Client: An exposed methionine sits on a strand of my target, a fibronectin type-III domain of human Usherin, and my 81-residue minibinder is modelled lying across it.

The target sequence is: HVDSPVLTVLDSRTIHIQWKQPRKISGILERYVLYMSNHTHDFTIWSVIYNSTELFQDHMLQYVLPGNKYLIKLGACTGGGCTVSEASEALTDED

The starting design is: QSRRERREYRINIAYGFYKRRAERLGIPVKPREEIGLEELIRRLKRLRKRVEDSGASPQAVAAFSAPIKLLEKEARRLAAQ

Backbone model:
Amino acid sequence: HVDSPVLTVLDSRTIHIQWKQPRKISGILERYVLYMSNHTHDFTIWSVIYNSTELFQDHMLQYVLPGNKYLIKLGACTGGGCTVSEASEALTDED
Amino acid sequence: QSRRERREYRINIAYGFYKRRAERLGIPVKPREEIGLEELIRRLKRLRKRVEDSGASPQAVAAFSAPIKLLEKEARRLAAQ
């Protein structure tokens, strides 16, 4: 199980994303991946917005649009594959 | 939250980003209260260069853009007061 990330909207174009190390993971944790979806395809298409082996537990996301709803989920990956969290929601501030 | 509180919160987030990455590279980190906004921006830019020179992935280097832009925006807001 992987806990959903915590999203904090810092302004209309910036989301701070933070998460915890998974409590139970089979194998050696090698990287974290963040996936994001928005309304453009009715939240059915997910893009990788962060993929890192450095294992820091936060990411500051820019390049989001004001007044938009975003879903973000976390993947914790070993050599055997990735375990993906439930999504968390953020609604960016309007300009 | 007041404008000052939101500004301080953003700066604290960027400071945390800097501190975690600097410490991993063994770079001494001043306490938050001893480092001003302009100095934090300079230190983030220098750290980005060191991370790049160490052979880190483009993604690791690119991660520095958001905290730097966030702080530069705060600096512009302060200069406009």
């Amino acid at each position: 199980h992987v806990d959903s990330p915590v999203l904090t909207v810092l302004d209309s174009r910036t989301i701070h994303i933070q998460w915890k190390q998974p409590r139970k993971i089979s194998g050696i944790l090698e990287r974290y991946v963040l996936y994001m979806s928005n309304h453009t395809h009715d939240f059915t298409i997910w893009s990788v917005i962060y993929n890192s082996t450095e294992l820091f537990q936060d990411h500051m996301l820019q390049y989001v649009l004001p007044g938009n709803k975003y879903l973000i989920k976390l993947g914790a990956c070993t050599g055997g594959g990735c375990t993906v969290s439930e999504a968390s929601e953020a609604l960016t501030d309007e300009d | 939250q007041s404008r000052r509180e939101r500004r301080e919160y953003r700066i604290n987030i960027a400071y945390g980003f800097y501190k975690r990455r600097a410490e991993r590279l063994g770079i001494p980190v001043k306490p938050r209260e001893e480092i001003g906004l302009e100095e934090l921006i300079r230190r983030l830019k220098r750290l980005r260069k060191r991370v790049e020179d160490s052979g880190a992935s483009p993604q690791a280097v690119a991660a520095f853009s958001a905290p730097i832009k966030l702080l530069e925006k705060e600096a512009r807001r302060l200069a406009a007061q």

What holds them together?

Consultant: That methionine is the target's M60, covered by A66, P67 and L70 of binder helix 3, whose K73 pairs with target D11. On helix 1, Y9, R10 and I13 gather around target L10, while R20, R21 and R24 face the target's E54, F56 and D58. All structures and outcomes here are predictions, with no measurements behind them.

Client: Should I prioritize K69W when choosing which binders to make?

Consultant: No, predicted binding falls. K69, on helix 3, only grazes target Q62 and Y63. Tryptophan does rest against Q62, but added bulk apparently isn't enough beside that polar amide. The starting sequence remains the working design.

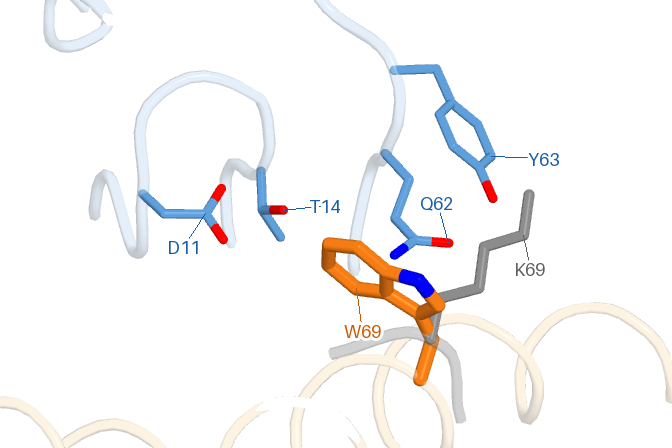
K69W is shown with target D11, T14, Q62 and Y63, with the old side chain gray, the new one orange and target residues blue. Each close-up shows one of several predicted models, with close polar atoms joined by dashes; a bond that most other predictions lack is treated as absent in the text.

Client: Is binding preserved with K69E and K73R together?

Consultant: Preserved and greatly improved, in the prediction, so this becomes the working design. E69 hydrogen-bonds to target Q62 and Y63. R73 keeps the salt bridge to target D11, and its broader guanidinium group also bonds to T14. Binder S65 gains a hydrogen bond to Q62. Both substitutions plausibly help, but their shares can't be separated.

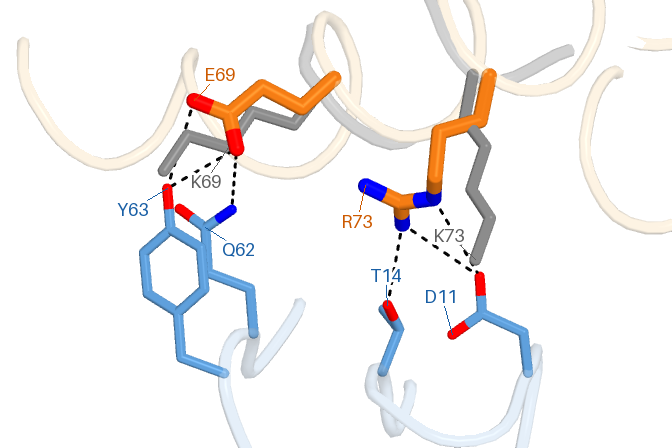
K69E and K73R are shown with target D11, T14, Q62 and Y63.

Client: Where does R20N with R73Q stand relative to the working design?

Consultant: Behind it in predicted binding. N20 loses the salt bridge to target D58 and hardly reaches F56, while Q73 gives up the bonds to target D11 and T14. Binder R21 picks up D58, but that seems too little to offset removing positive charges opposite acidic residues.

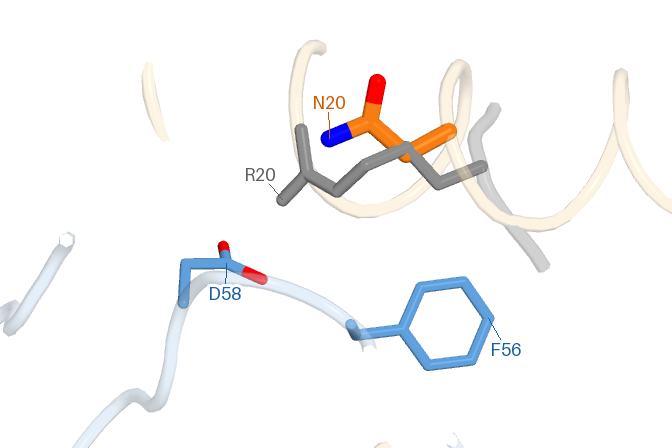
R20N is shown with target F56 and D58.

Client: How would P58A change the binder's engagement with the target?

Consultant: It leaves modelled engagement about the same. Neither residue at this helix 3 position keeps a lasting contact with the target. Elsewhere, binder Q59 reaches target Y50 and N51, and binder R77 pairs with D11, without evident benefit. The proline stays.

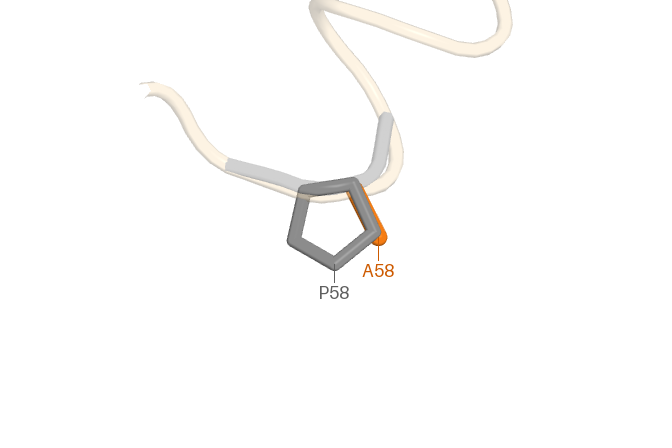
P58A is shown, with no target residue close enough to draw.

Client: Should I put E69I high on my list?

Consultant: No, expected binding falls sharply. Isoleucine's hydrocarbon side chain cannot make glutamate's hydrogen bonds to target Q62 and Y63. Their loss is a likely cause, but this design can't be placed reliably on the target, so its contacts are unknown.

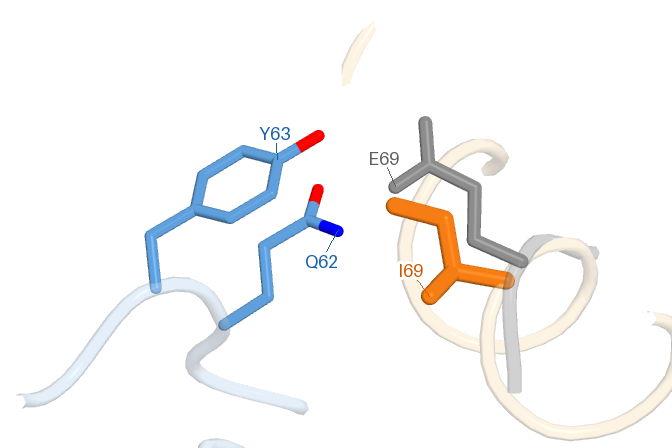
E69I is laid onto the earlier design's pose, beside target Q62 and Y63.

Client: Does binding survive L70D?

Consultant: It is predicted to be much reduced. L70, on helix 3, nestles against target L10 and M60. Aspartate still meets M60, but brings a negative charge into a greasy patch close to target D11. Repulsion and the cost of burying charge probably both hurt. Binder R10 gains a salt bridge to D11, but P67 leaves M60, and S65 and E69 lose their bonds to target Q62.

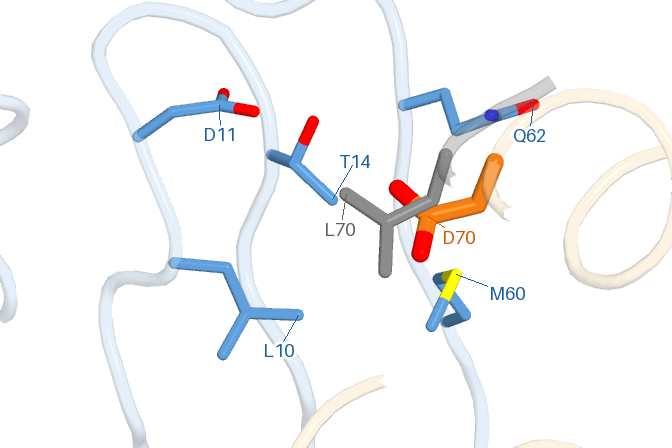
L70D is shown with target L10, D11, T14, M60 and Q62.

Client: How does I13T compare with the working design?

Consultant: Level with it in computed binding. On helix 1, threonine touches the same target residues as isoleucine: L10, H16 and M60. Both branch at the beta carbon, which may explain the tolerance. Binder R77 also gains a salt bridge to target D11, but the substitution isn't carried forward.

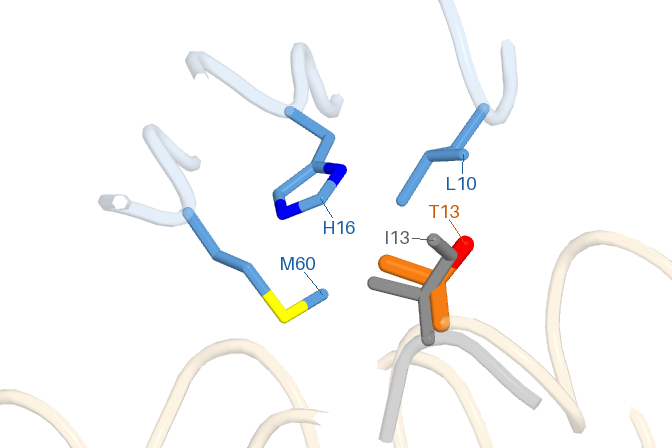
I13T is shown with target L10, H16 and M60.

Client: What would P67L with E69K do to engagement?

Consultant: It greatly weakens predicted engagement. Leucine lies against target M60 as proline does, but K69 loses the hydrogen bonds to target Q62 and Y63. Contacts shift elsewhere too, with binder R21 gaining target D58 and binder S65 releasing Q62. The charge reversal is the likelier culprit, given E69I, though P67L may contribute.

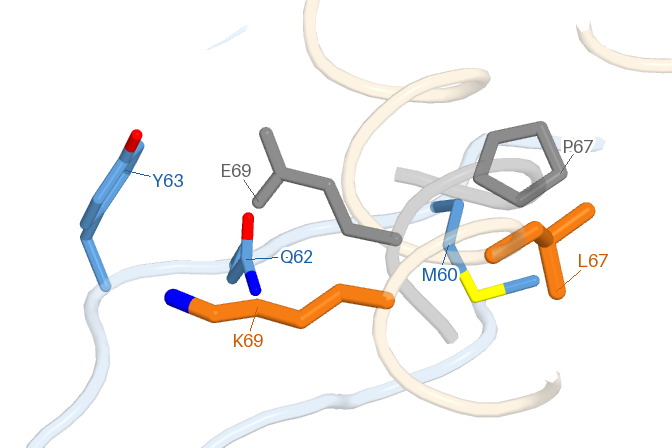
E69K and P67L are shown with target M60, Q62 and Y63.

Client: Is E74D worth prioritizing?

Consultant: Yes, predicted binding rises, and D74 joins the working design. This shortens an acidic side chain on helix 3 while keeping its charge. Neither version makes sustained contact with the target, so the contacts don't explain the gain.

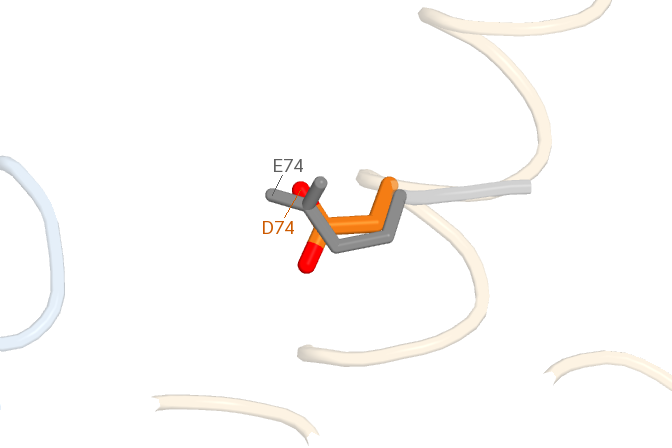
E74D is shown, with no target residue near enough to draw.

Client: Is binding preserved in the S65D design?

Consultant: No, modelled binding is reduced. S65, on helix 3, hydrogen-bonds to target Q62, whereas aspartate only brushes it. Losing that bond may matter, as may placing another negative charge a helical turn from the binder's own E69.

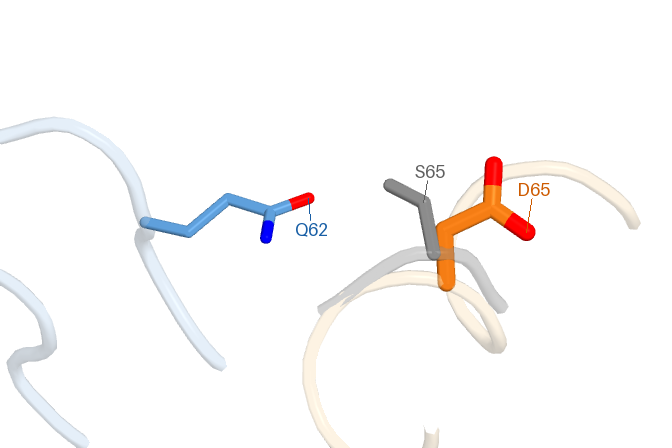
S65D is shown with target Q62.

Client: Where does R24P with R77M stand?

Consultant: Far behind the working design, by prediction. R24 lies against target F56 and hydrogen-bonds to the backbone of E54. Proline does neither, and may distort helix 1 because it lacks a backbone amide hydrogen. On helix 3, M77 loses a glancing contact with target D11, and R73 loses its bond to T14. Neither substitution can be blamed alone.

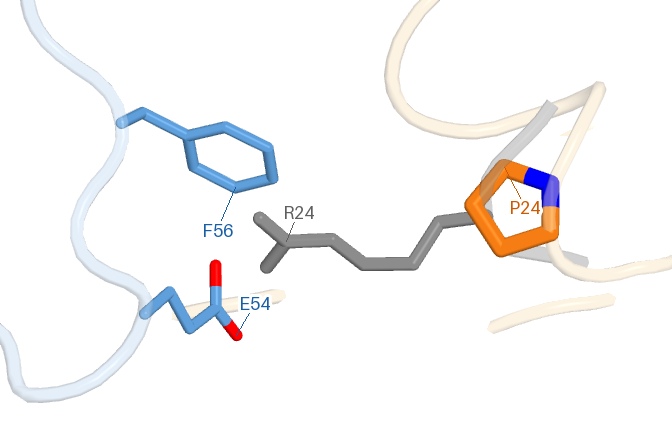
R24P is shown with target E54 and F56.

Client: How would R24A alone change engagement?

Consultant: It weakens computed engagement. Alanine suits a helix and still touches target F56, but its methyl group cannot bond to the backbone of E54. That suggests arginine's reach is useful in this working design.

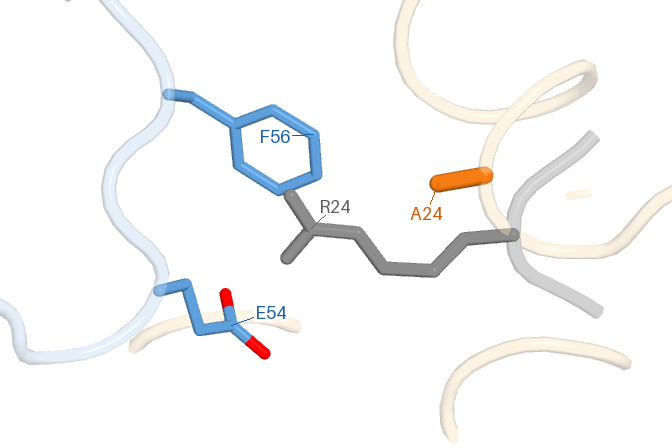
R24A is shown with target E54 and F56.

Client: Should I prioritize R24M with R73K?

Consultant: No, expected binding falls. M24 retains contact with target F56 but not the bond to E54, and K73 retains the salt bridge to target D11 but not the bond to T14. Binder L70 gains contact with M60. Either missing hydrogen bond could account for the decline.

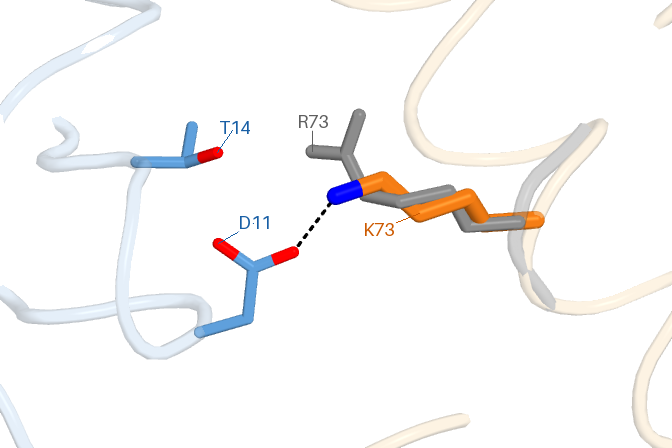
R73K is shown with target D11 and T14.

Client: Does binding hold up with R24Y and E69M?

Consultant: No, it is predicted to drop. Y24 leans on target F56 without bonding to E54, and M69 merely skims target Q62 and Y63. The binder's S65 and R73 also lose hydrogen bonds, although its R21 gains target D58. Together, these less polar side chains seem poor replacements for the charged ones.

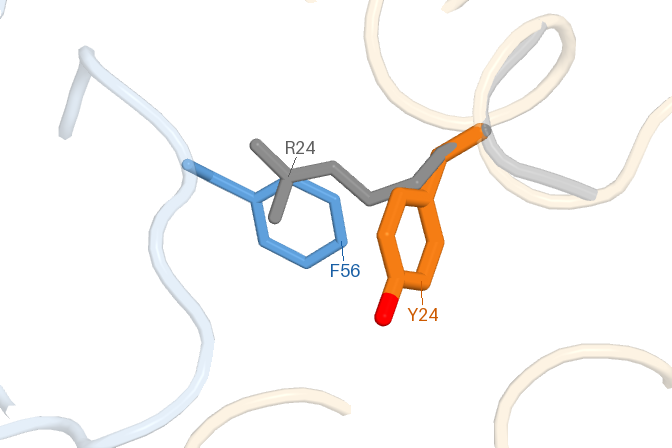
R24Y is shown with target F56, with the old binder laid onto the new pose.

Client: Where does R20Y stand against the working design?

Consultant: Far behind in modelled binding. On helix 1, tyrosine keeps the contact with target F56 and adds a hydrogen bond to the backbone of Q57, but forfeits the salt bridge to D58. Binder R21 takes up that pairing without rescuing the design, which suggests the charge matters at position 20 itself.

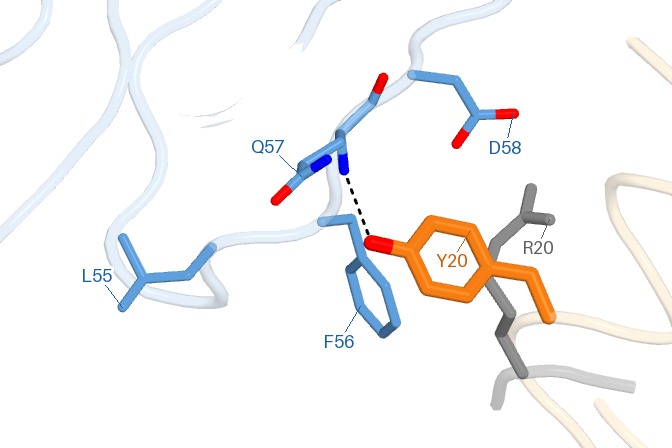
R20Y is shown with target L55, F56, Q57 and D58.

Client: How would R21I with Q59F affect engagement?

Consultant: It severely weakens predicted engagement. In the working design, R21 on helix 1 rests on target F56, and Q59 on helix 3 bonds to the backbone of target N51. With both made hydrophobic, no trustworthy arrangement of the complex emerges, so contacts can't show which substitution does the harm.

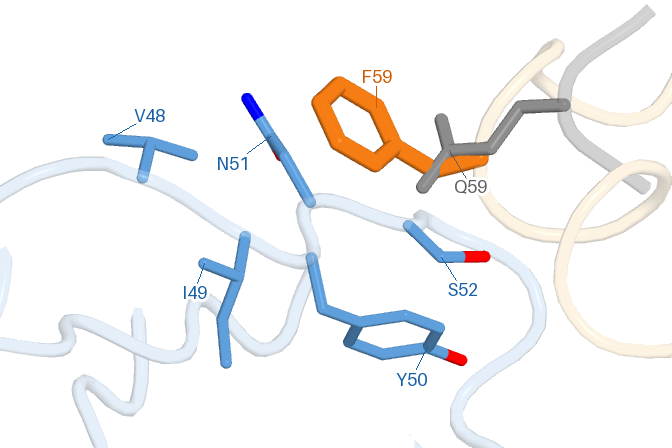
Q59F is shown with target V48, I49, Y50, N51 and S52.

Client: Does Y9L deserve priority?

Consultant: Yes, computed binding rises, and L9 enters the working design. Like tyrosine, leucine sits against target T8 and L10, and a smaller aliphatic side chain may let helix 1 settle better. Binder R6 and R21 gain hydrogen bonds to the target backbone at L10 and D58, respectively. Binder R20 shifts its packing from F56 to D58, and S65 loses its bond to target Q62.

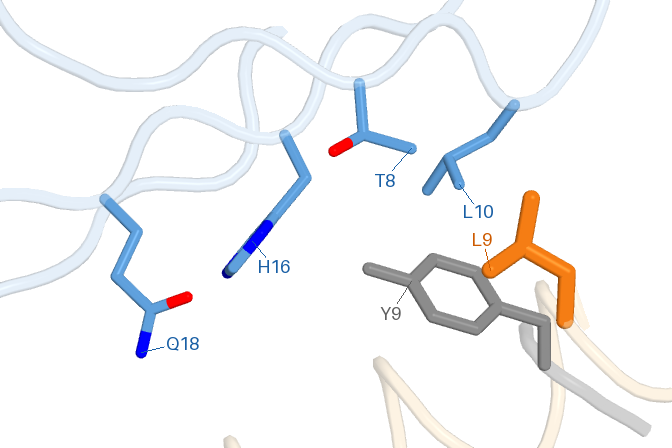
Y9L is shown with target T8, L10, H16 and Q18.

Client: Is binding preserved with R24A and S65N?

Consultant: Yes, essentially preserved in the prediction. A24 keeps contact with target F56 while losing the bond to E54. Binder S65 now only brushes target Q62, as does asparagine, so there seems little to lose there. Neither substitution is kept.

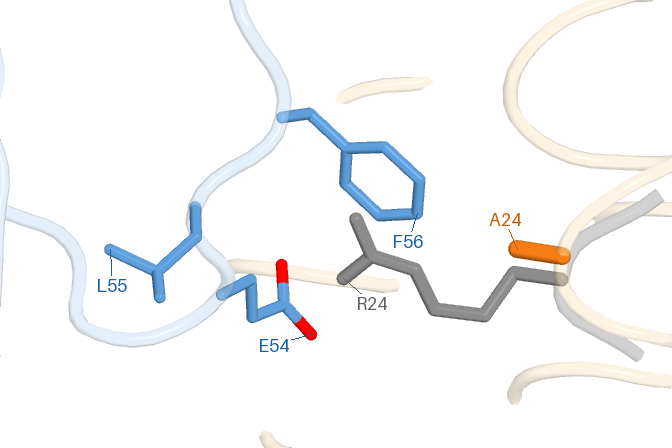
R24A is shown with target E54, L55 and F56.

Client: Where does R24A by itself stand against this working design?

Consultant: Level with it in predicted binding. Again the contact with target F56 stays and the bond to E54 goes. The same substitution is costly when the binder has Y9, so the extra helix 1 bonds that accompany L9 may make this one dispensable. R24 stays.

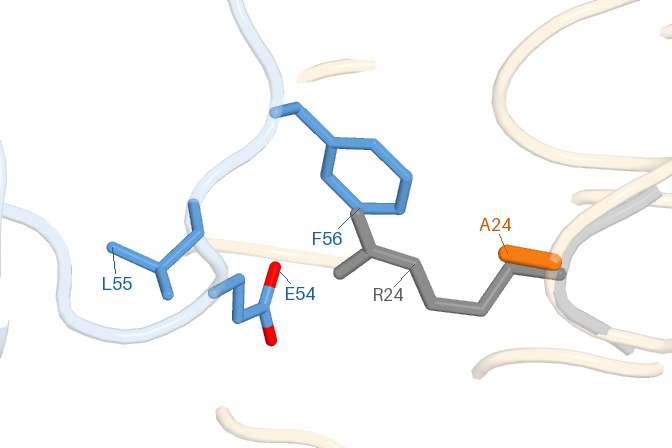
R24A is shown beside target E54, L55 and F56.

Client: Which design is best overall?

Consultant: The one carrying Y9L, K69E, K73R and E74D. Its predicted binding is far better than the starting design's, and its interface is modelled with confidence.

Its sequence is: QSRRERRELRINIAYGFYKRRAERLGIPVKPREEIGLEELIRRLKRLRKRVEDSGASPQAVAAFSAPIELLERDARRLAAQ

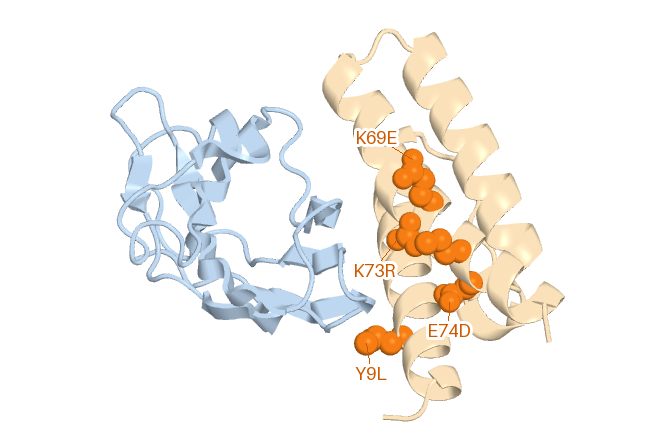
The whole final complex is shown with the target pale blue, the binder pale orange and the side chains that differ from the start as orange spheres.

Client: What does this target want from a binder?

Consultant: The predictions favor a nonpolar center bordered by well-matched polar groups. In the center, binder L9, I13 and L70 cover target L10, while A66 and P67 cover target M60. Leucine is preferred to tyrosine at binder position 9, and threonine is tolerated at 13.

On helix 3, they favor glutamate at 69 to accept hydrogen bonds from target Q62 and Y63, and arginine at 73 to span target D11 and T14, though position 73 never changes alone. Aspartate at 74 helps for reasons the contacts don't reveal.

On helix 1, they favor arginines: R6 and R10 bond to the target backbone around L10, R6 also pairs with target D93, and R20 and R21 pair with target D58. Position 24 can be alanine once L9 is present.

They argue against aspartate at binder positions 65 or 70, hydrophobic or positive side chains at 69, and giving up the charge at 20. Proline at 24 and hydrophobic residues at 21 and 59 also look risky, although that evidence comes only from paired substitutions.